# Nanobody design review: Hydrophobic W protein

The target is Hydrophobic W protein from Eubacterium aggregans, possibly a single domain of it.

Target sequence: MDSQGYDIGVEYKTHVENIGWQDVKSNEELSGTFGQSLRLEAIQISLTGADADKYDIYYQVHAQNYGWLGWGKNGESAGTEGFGYRLEAIKIVVVPKGSDAPAIDSTLLPFYKK

Starting nanobody, numbered sequentially rather than by an antibody scheme: EVQLVESGGGLVQAGGSLGLSCSASGLISSIISYGWYRQAPGKQREFVARIFGEIVTGYADTVKGRFTISRDNAKNTVYLQMNSLKPEDTAVYYCSSLSLDLRQYWGQGTLVTVSS

The predicted pose of the binder on its target:
């Protein structure tokens, strides 16, 4: 019984200043027991689930000192690594595979590594 | 900081419907996803639904097909439409959000009581 659309999940990996890339599971696994604040520099987001191959996920981040970076896609890195610059904001768009990418609103790359 | 405020809880007969709302405020541009959880008396808090972006949704098996999560980005509001309610759905329902700091924020909860 699946009248409400497809079964799609997400998974994240985050780069934490001075620690490195770390896996971040779904929301239900990040309950209050992980209530520690972390300073993230970059993020990778991928779709999961039986219908994941039918969609693309795009995301762009506002990074400290860079501003809005370009769009990352399907697990690509967004943000920075090696600068100590935190992520400040994020936009996320999920579209059916084959759809146009989001409009380009930044001339910067999605990710910069020092 | 993110603040979440739930509303819409109440008493409803089995088989009925109820809609919950969650209003987000504060640093909402840092929010990655929203979710709904519930806690029945004497039980652990359990996942109900999540929404990532506007259309990527997931549900617990016990509510799939009966509950629908959605959001209105313009209003910074997340909804949980609950249909075909059962006494087993009786719980305090909590809105949650996950932000870029990997902190999960919680509302105060809203009580839903489903009578036989």

All structures and outcomes here are computed predictions, and none has been checked by experiment.

## CDR2 and CDR3 against the target's strands and loops

With Y34S, R50T, F52Y and L100V, the first candidate likely ranks far below the starting nanobody as a binder. It cannot be placed reliably, so only the old contacts offer clues. Binder Arg50 hydrogen-bonds to the backbone of target Ile8, Phe52 covers target Val10, Ile45 and Ile92, and Leu100 meets target Leu87, Ala89 and Ile90. Shortening two of these side chains and adding a hydroxyl to the other could each cost something.

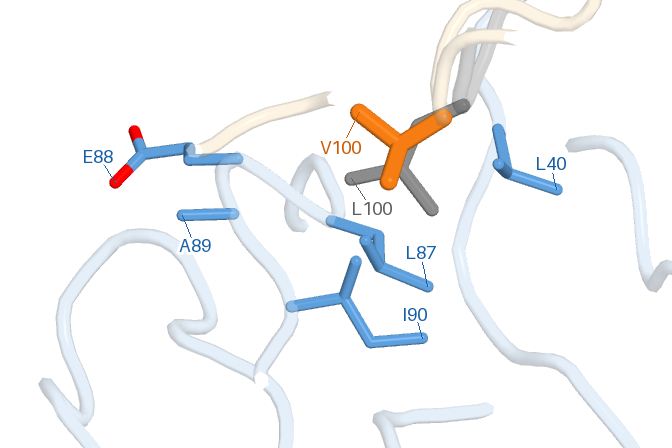
L100V near target Leu87, Ala89 and Ile90, with the old side chain gray, the new one orange and target residues blue. Throughout, dashed lines are the polar contacts of just the one model drawn; only those that persist from model to model count as bonds in the text.

Against the target, D101S makes for an essentially unchanged binder in the prediction, and is not kept. Serine preserves the main-chain hydrogen bond to target Leu38, which needs no particular side chain. The pose shifts, and Ser101 gains contact with target Ser37 as binder Arg103 loses it.

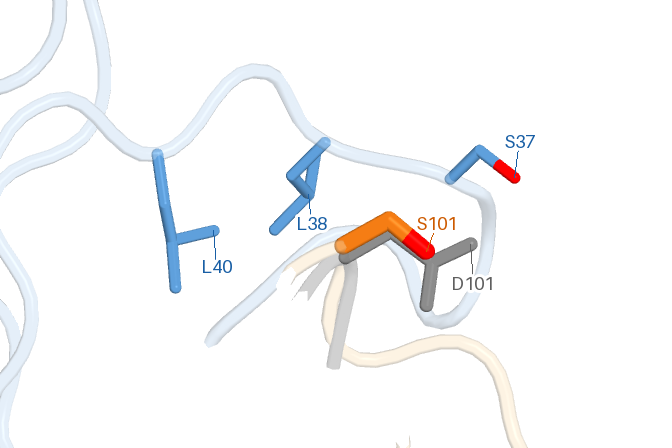
D101S beside target Ser37, Leu38 and Leu40.

When V56Y is applied, binding is expected to weaken. Binder Val56 in CDR2 rests against target Ile8 and Val94. A large aromatic ring may not fit there, although the candidate's placement is too uncertain to confirm this.

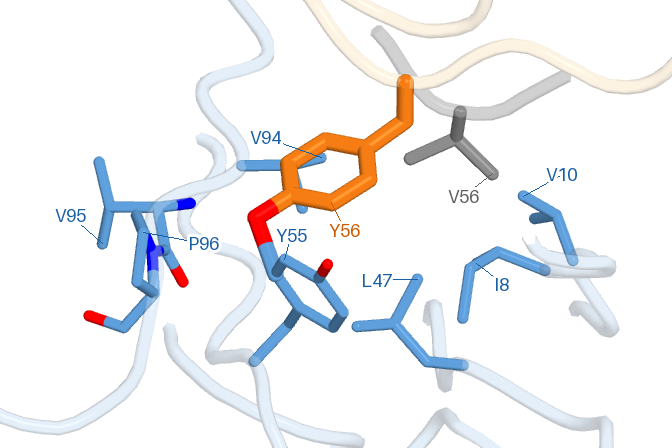
V56Y among target Ile8, Val10 and Val94.

Following S29N, R50L, L100I and L102R, the modelled complex is less stable, and the starting nanobody remains the parent sequence. No dependable pose emerges. Leucine cannot make binder Arg50's side-chain hydrogen bond, and L102R puts a charge where leucine meets target Thr14, Leu38 and Leu40. Either could contribute.

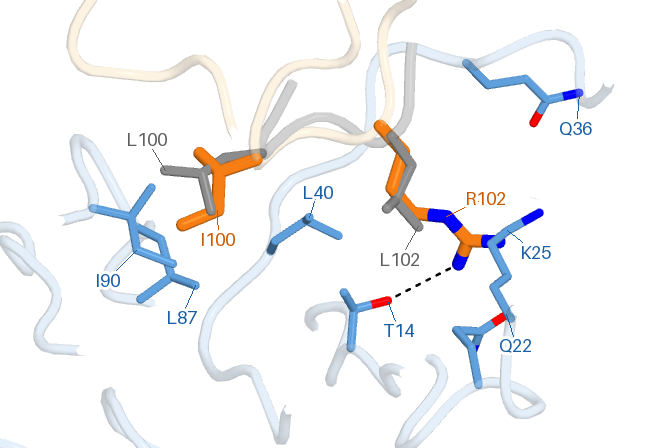
L102R and L100I with target Thr14, Leu40, Leu87 and Ile90.

With G58T, L100I and Q104K, predicted binding improves, and this candidate becomes the parent sequence. Binder Ile100 keeps target Leu87 and Ile90 but drops Ala89. Lys104 only grazes target Glu28, where glutamine lay against target Leu30, and position 58 has no lasting contact before or after. These contacts do not explain the gain.

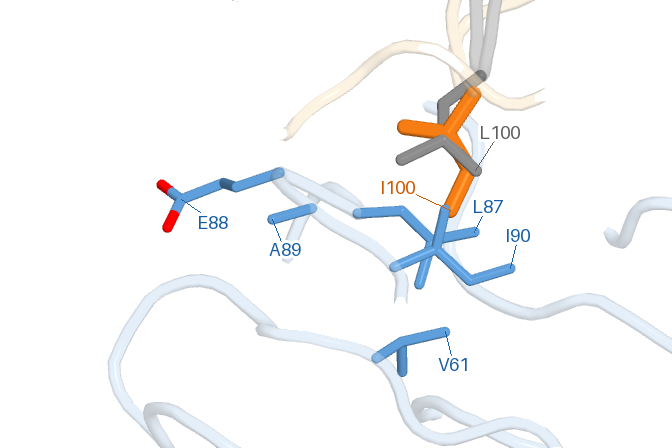
L100I near target Leu87, Ala89 and Ile90.

Against the target, V56P, S96G, L98I and D101K make for a far worse predicted binder, with no trustworthy pose. In the parent sequence, Val56 now lies along target Ile8, Gly9 and Val10. Proline removes a backbone NH and may distort this stretch of CDR2, while glycine may loosen the base of CDR3, but neither effect is isolated.

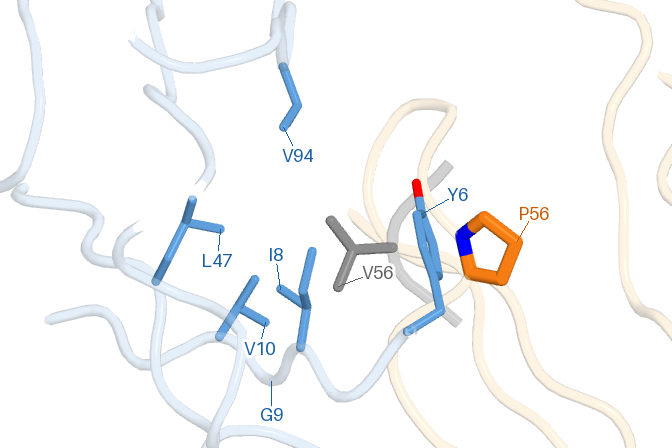
V56P beside target Ile8, Gly9 and Val10.

When F52L, T57V, S96N and L102V are applied, computed binding weakens, so the parent sequence stands. Binder Leu52 retains target Val10 and Ile92 but loses Tyr12 and Ile45, suggesting that the broader phenyl ring covers this patch better. Val102 trades target Val24 for Phe34, Val57 reaches target Gly5, and Asn96 makes no steady contact. Other binder contacts rearrange too, so the loss cannot be assigned to one swap.

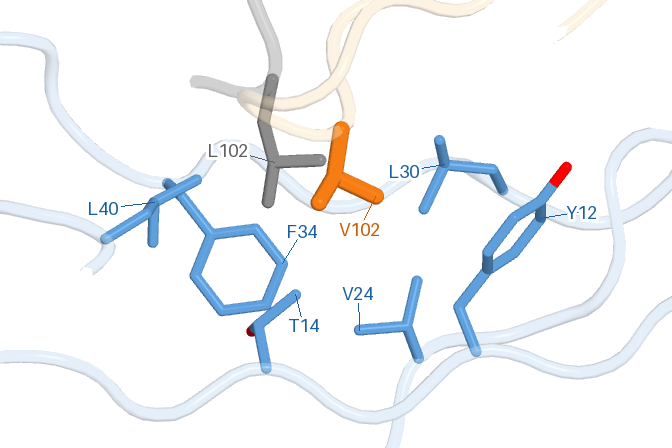
L102V among target Val24, Leu30, Phe34 and Leu40.

## CDR1 and the patch around target Ile90

Following I32M, the complex is predicted to be more stable, and the swap joins the parent sequence. Binder Ile32 touches only target Ile92, whereas methionine also reaches Tyr12, Ile43 and Ile90. Its longer, unbranched side chain probably threads further into this nonpolar cluster. As the only swap, it takes the credit.

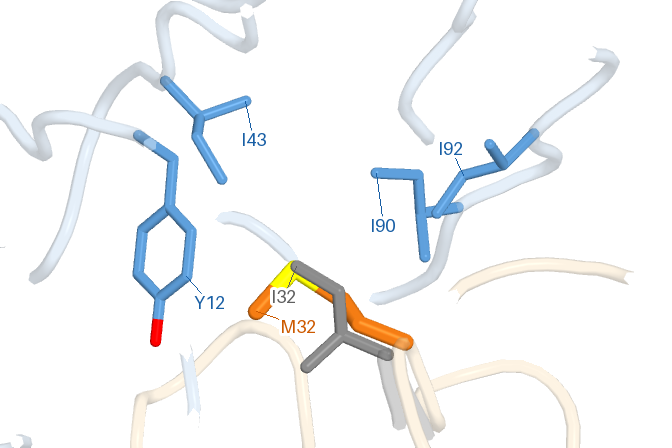
I32M with target Tyr12, Ile43, Ile90 and Ile92.

With S33W, F52L and I100W, the candidate likely ranks far below the parent sequence as a binder. Its pose is unresolved. Beforehand, binder Ser33 hydrogen-bonds to target Asn27, and Ile100 nestles among target Val61 and Leu87 through Ile90. Two tryptophans may crowd these sites, while position 52 again loses its ring.

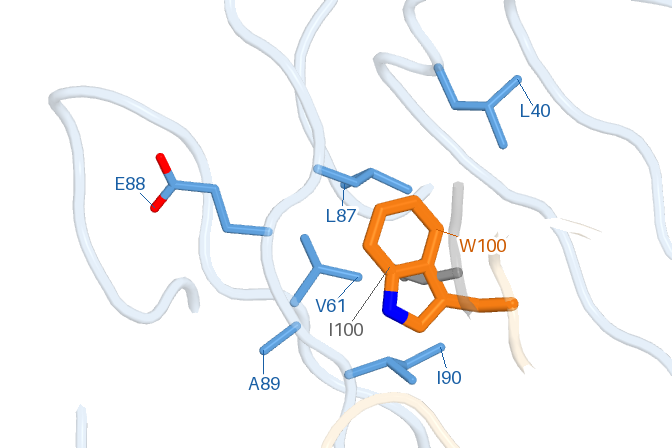
I100W near target Val61, Leu87 and Ile90.

Against the target, S33A makes for much the same binder in the model, and serine stays. Alanine gives up the hydrogen bond to target Asn27 and forms nothing in its place, which suggests that this bond contributes little.

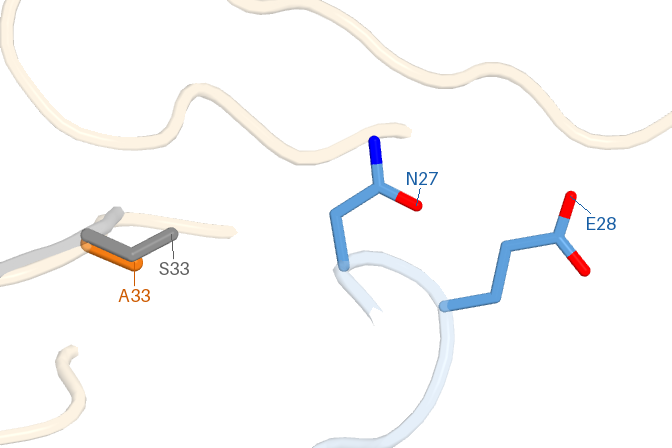
S33A beside target Asn27 and Glu28.

When S30P, G53D, I100R and L102D are applied, binding is expected to weaken sharply. The candidate has no reliable placement. Binder Gly53 lies near target Ile92, Ile100 against Leu87 and Ile90, and Leu102 against Tyr12, Thr14, Phe34 and Leu40. Charges at these largely nonpolar sites would probably shed water without finding partners, and proline may also strain CDR1.

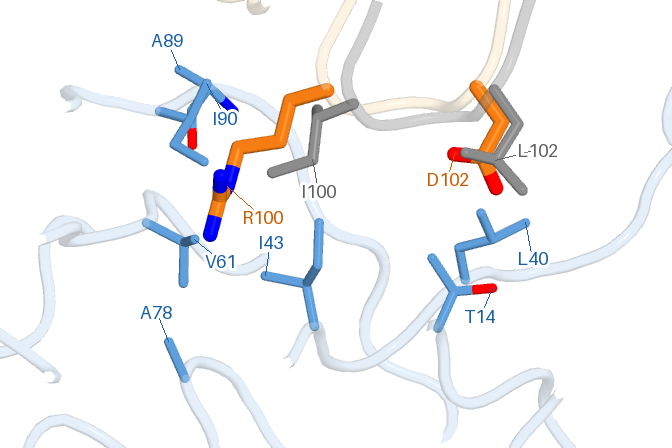
I100R and L102D laid onto the parent sequence's pose, near target Thr14, Leu40, Ile43 and Ile90.

Following S30R, L98I and R103L, the computed complex is less stable. Binder Arg30 gains hydrogen bonds to the backbone of target Leu87 and Glu88, and Leu103 settles against target Gly35. However, position 98 exchanges its contact with target Leu30 for a faint one with Tyr12, and Met32 loses target Ile92. The new polar bonds may not repay the lost nonpolar contact.

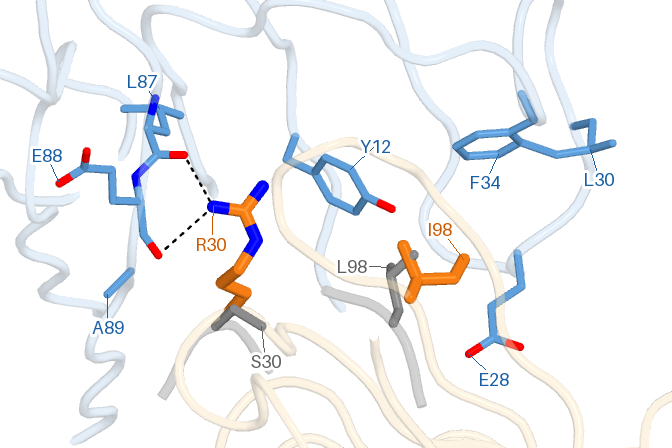
S30R and L98I with target Tyr12, Leu30, Leu87 and Glu88.

With F52W, L98I and I100M, predicted binding falls far below that of the parent sequence. Although larger, binder Trp52 keeps only target Val10 and Tyr12, losing Asn27, Ile45 and Ile92. Met100 loses target Val61, and Ile98 merely skims the surface. Binder Met32 also lets go of target Ile43 and Ile90, and Leu102 of target Thr14, as though the swaps together unseat the neighbouring side chains.

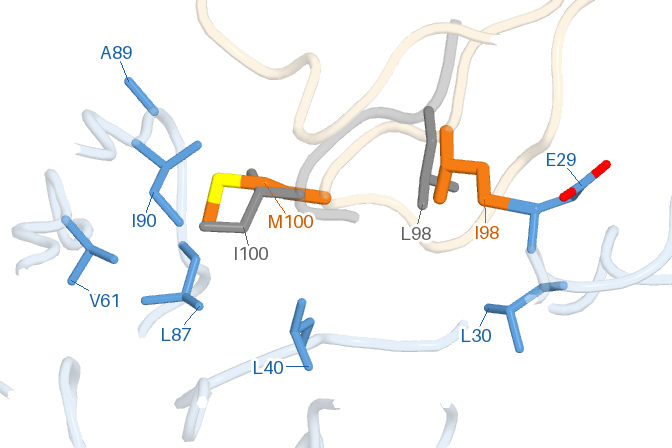
I100M and L98I near target Leu30, Val61, Leu87 and Ile90.

Against the target, S29I, M32L and R103Q make for a far worse modelled binder. Binder Ile29 touches target Ala89 but lacks serine's main-chain hydrogen bond to Ile90. Leu32 no longer reaches target Ile92, and Gln103 loses only marginal contacts. The lost bond and the shorter reach at position 32 are both plausible causes.

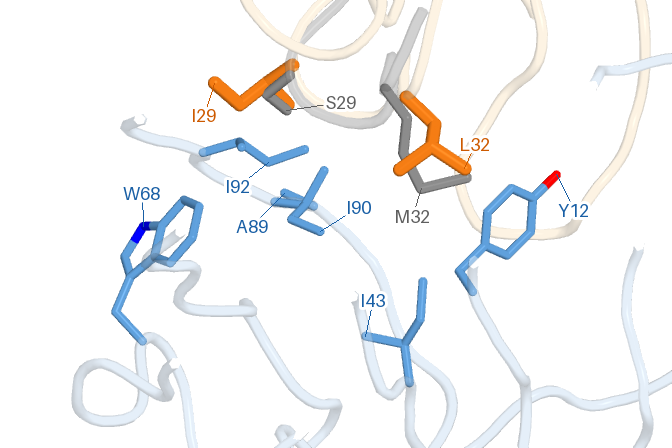
M32L and S29I with target Tyr12, Ala89, Ile90 and Ile92.

When S29L is applied, predicted binding stays about the same, and the swap is not adopted. Binder Leu29 keeps the main-chain hydrogen bond to target Ile90. The position therefore seems to tolerate a larger side chain as long as the backbones still pair.

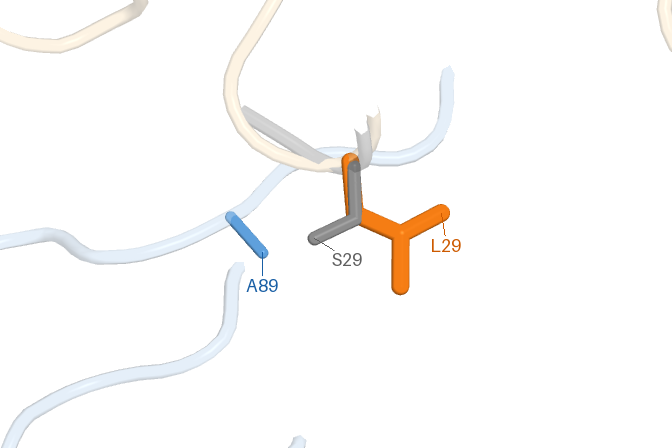
S29L beside target Ala89.

## CDR2 near target Glu28 and Val94

Following I28V, R50K, E54N and D101S, the complex is predicted to be more stable, and all four swaps are kept. Binder Asn54 hydrogen-bonds to the backbone of target Val94, whereas glutamate only brushed Ile92. Lys50 gives up the contact with target Asn27 and the salt bridge to Glu28 that arginine makes in the parent sequence. Val28 stays out of contact, and Ser101 remains at the fringe of target Leu40. The new hydrogen bond is a plausible source of the gain, but no candidate tests it alone.

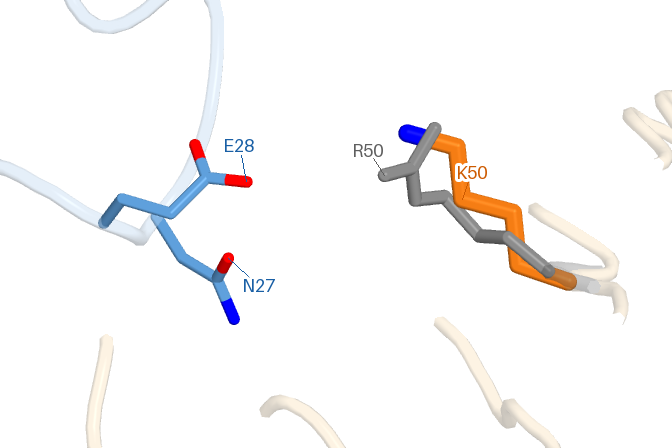
R50K near target Asn27 and Glu28.

## The whole interface

The best design carries I28V, I32M, R50K, E54N, G58T, L100I, D101S and Q104K. It is predicted to bind far better than the starting nanobody, with moderate confidence in the modelled interface.

Final sequence: EVQLVESGGGLVQAGGSLGLSCSASGLVSSIMSYGWYRQAPGKQREFVAKIFGNIVTTYADTVKGRFTISRDNAKNTVYLQMNSLKPEDTAVYYCSSLSISLRKYWGQGTLVTVSS

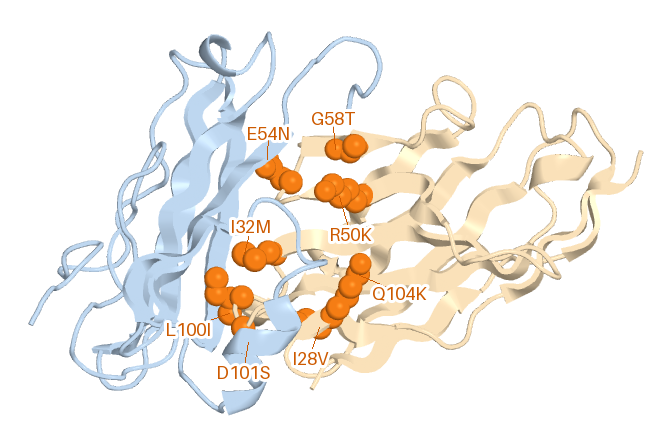
The final complex, with the target pale blue, the binder pale orange and side chains that differ from the start as orange spheres.

The predictions favor well-fitted nonpolar side chains across the target's strands. The clearest preference is methionine at binder position 32, spanning target Tyr12, Ile43, Ile90 and Ile92. Binder Phe52 covers target Val10, Tyr12, Ile45 and Ile92, Ile55 meets target Tyr55 and Val94, and compact Val56 lies along target Ile8 through Val10. In CDR3, medium aliphatic residues appear to suit: Ile100 against target Ile43, Leu87, Glu88 and Ile90, and Leu102 against target Thr14, Leu30 and Leu40.

Hydrogen bonds to the target's backbone complete the interface, from the main chain of binder Ser29 to target Ile90 and from binder Asn54 to target Val94. Binder positions 29, 33 and 101 each tolerate a single swap, and the salt bridge to target Glu28 appears dispensable.

The predictions disfavor tyrosine at binder position 56. They also argue against replacing Phe52, placing charges at 100 or 102, and putting tryptophan at 33 or 100, though these warnings rest on candidates with several swaps at once.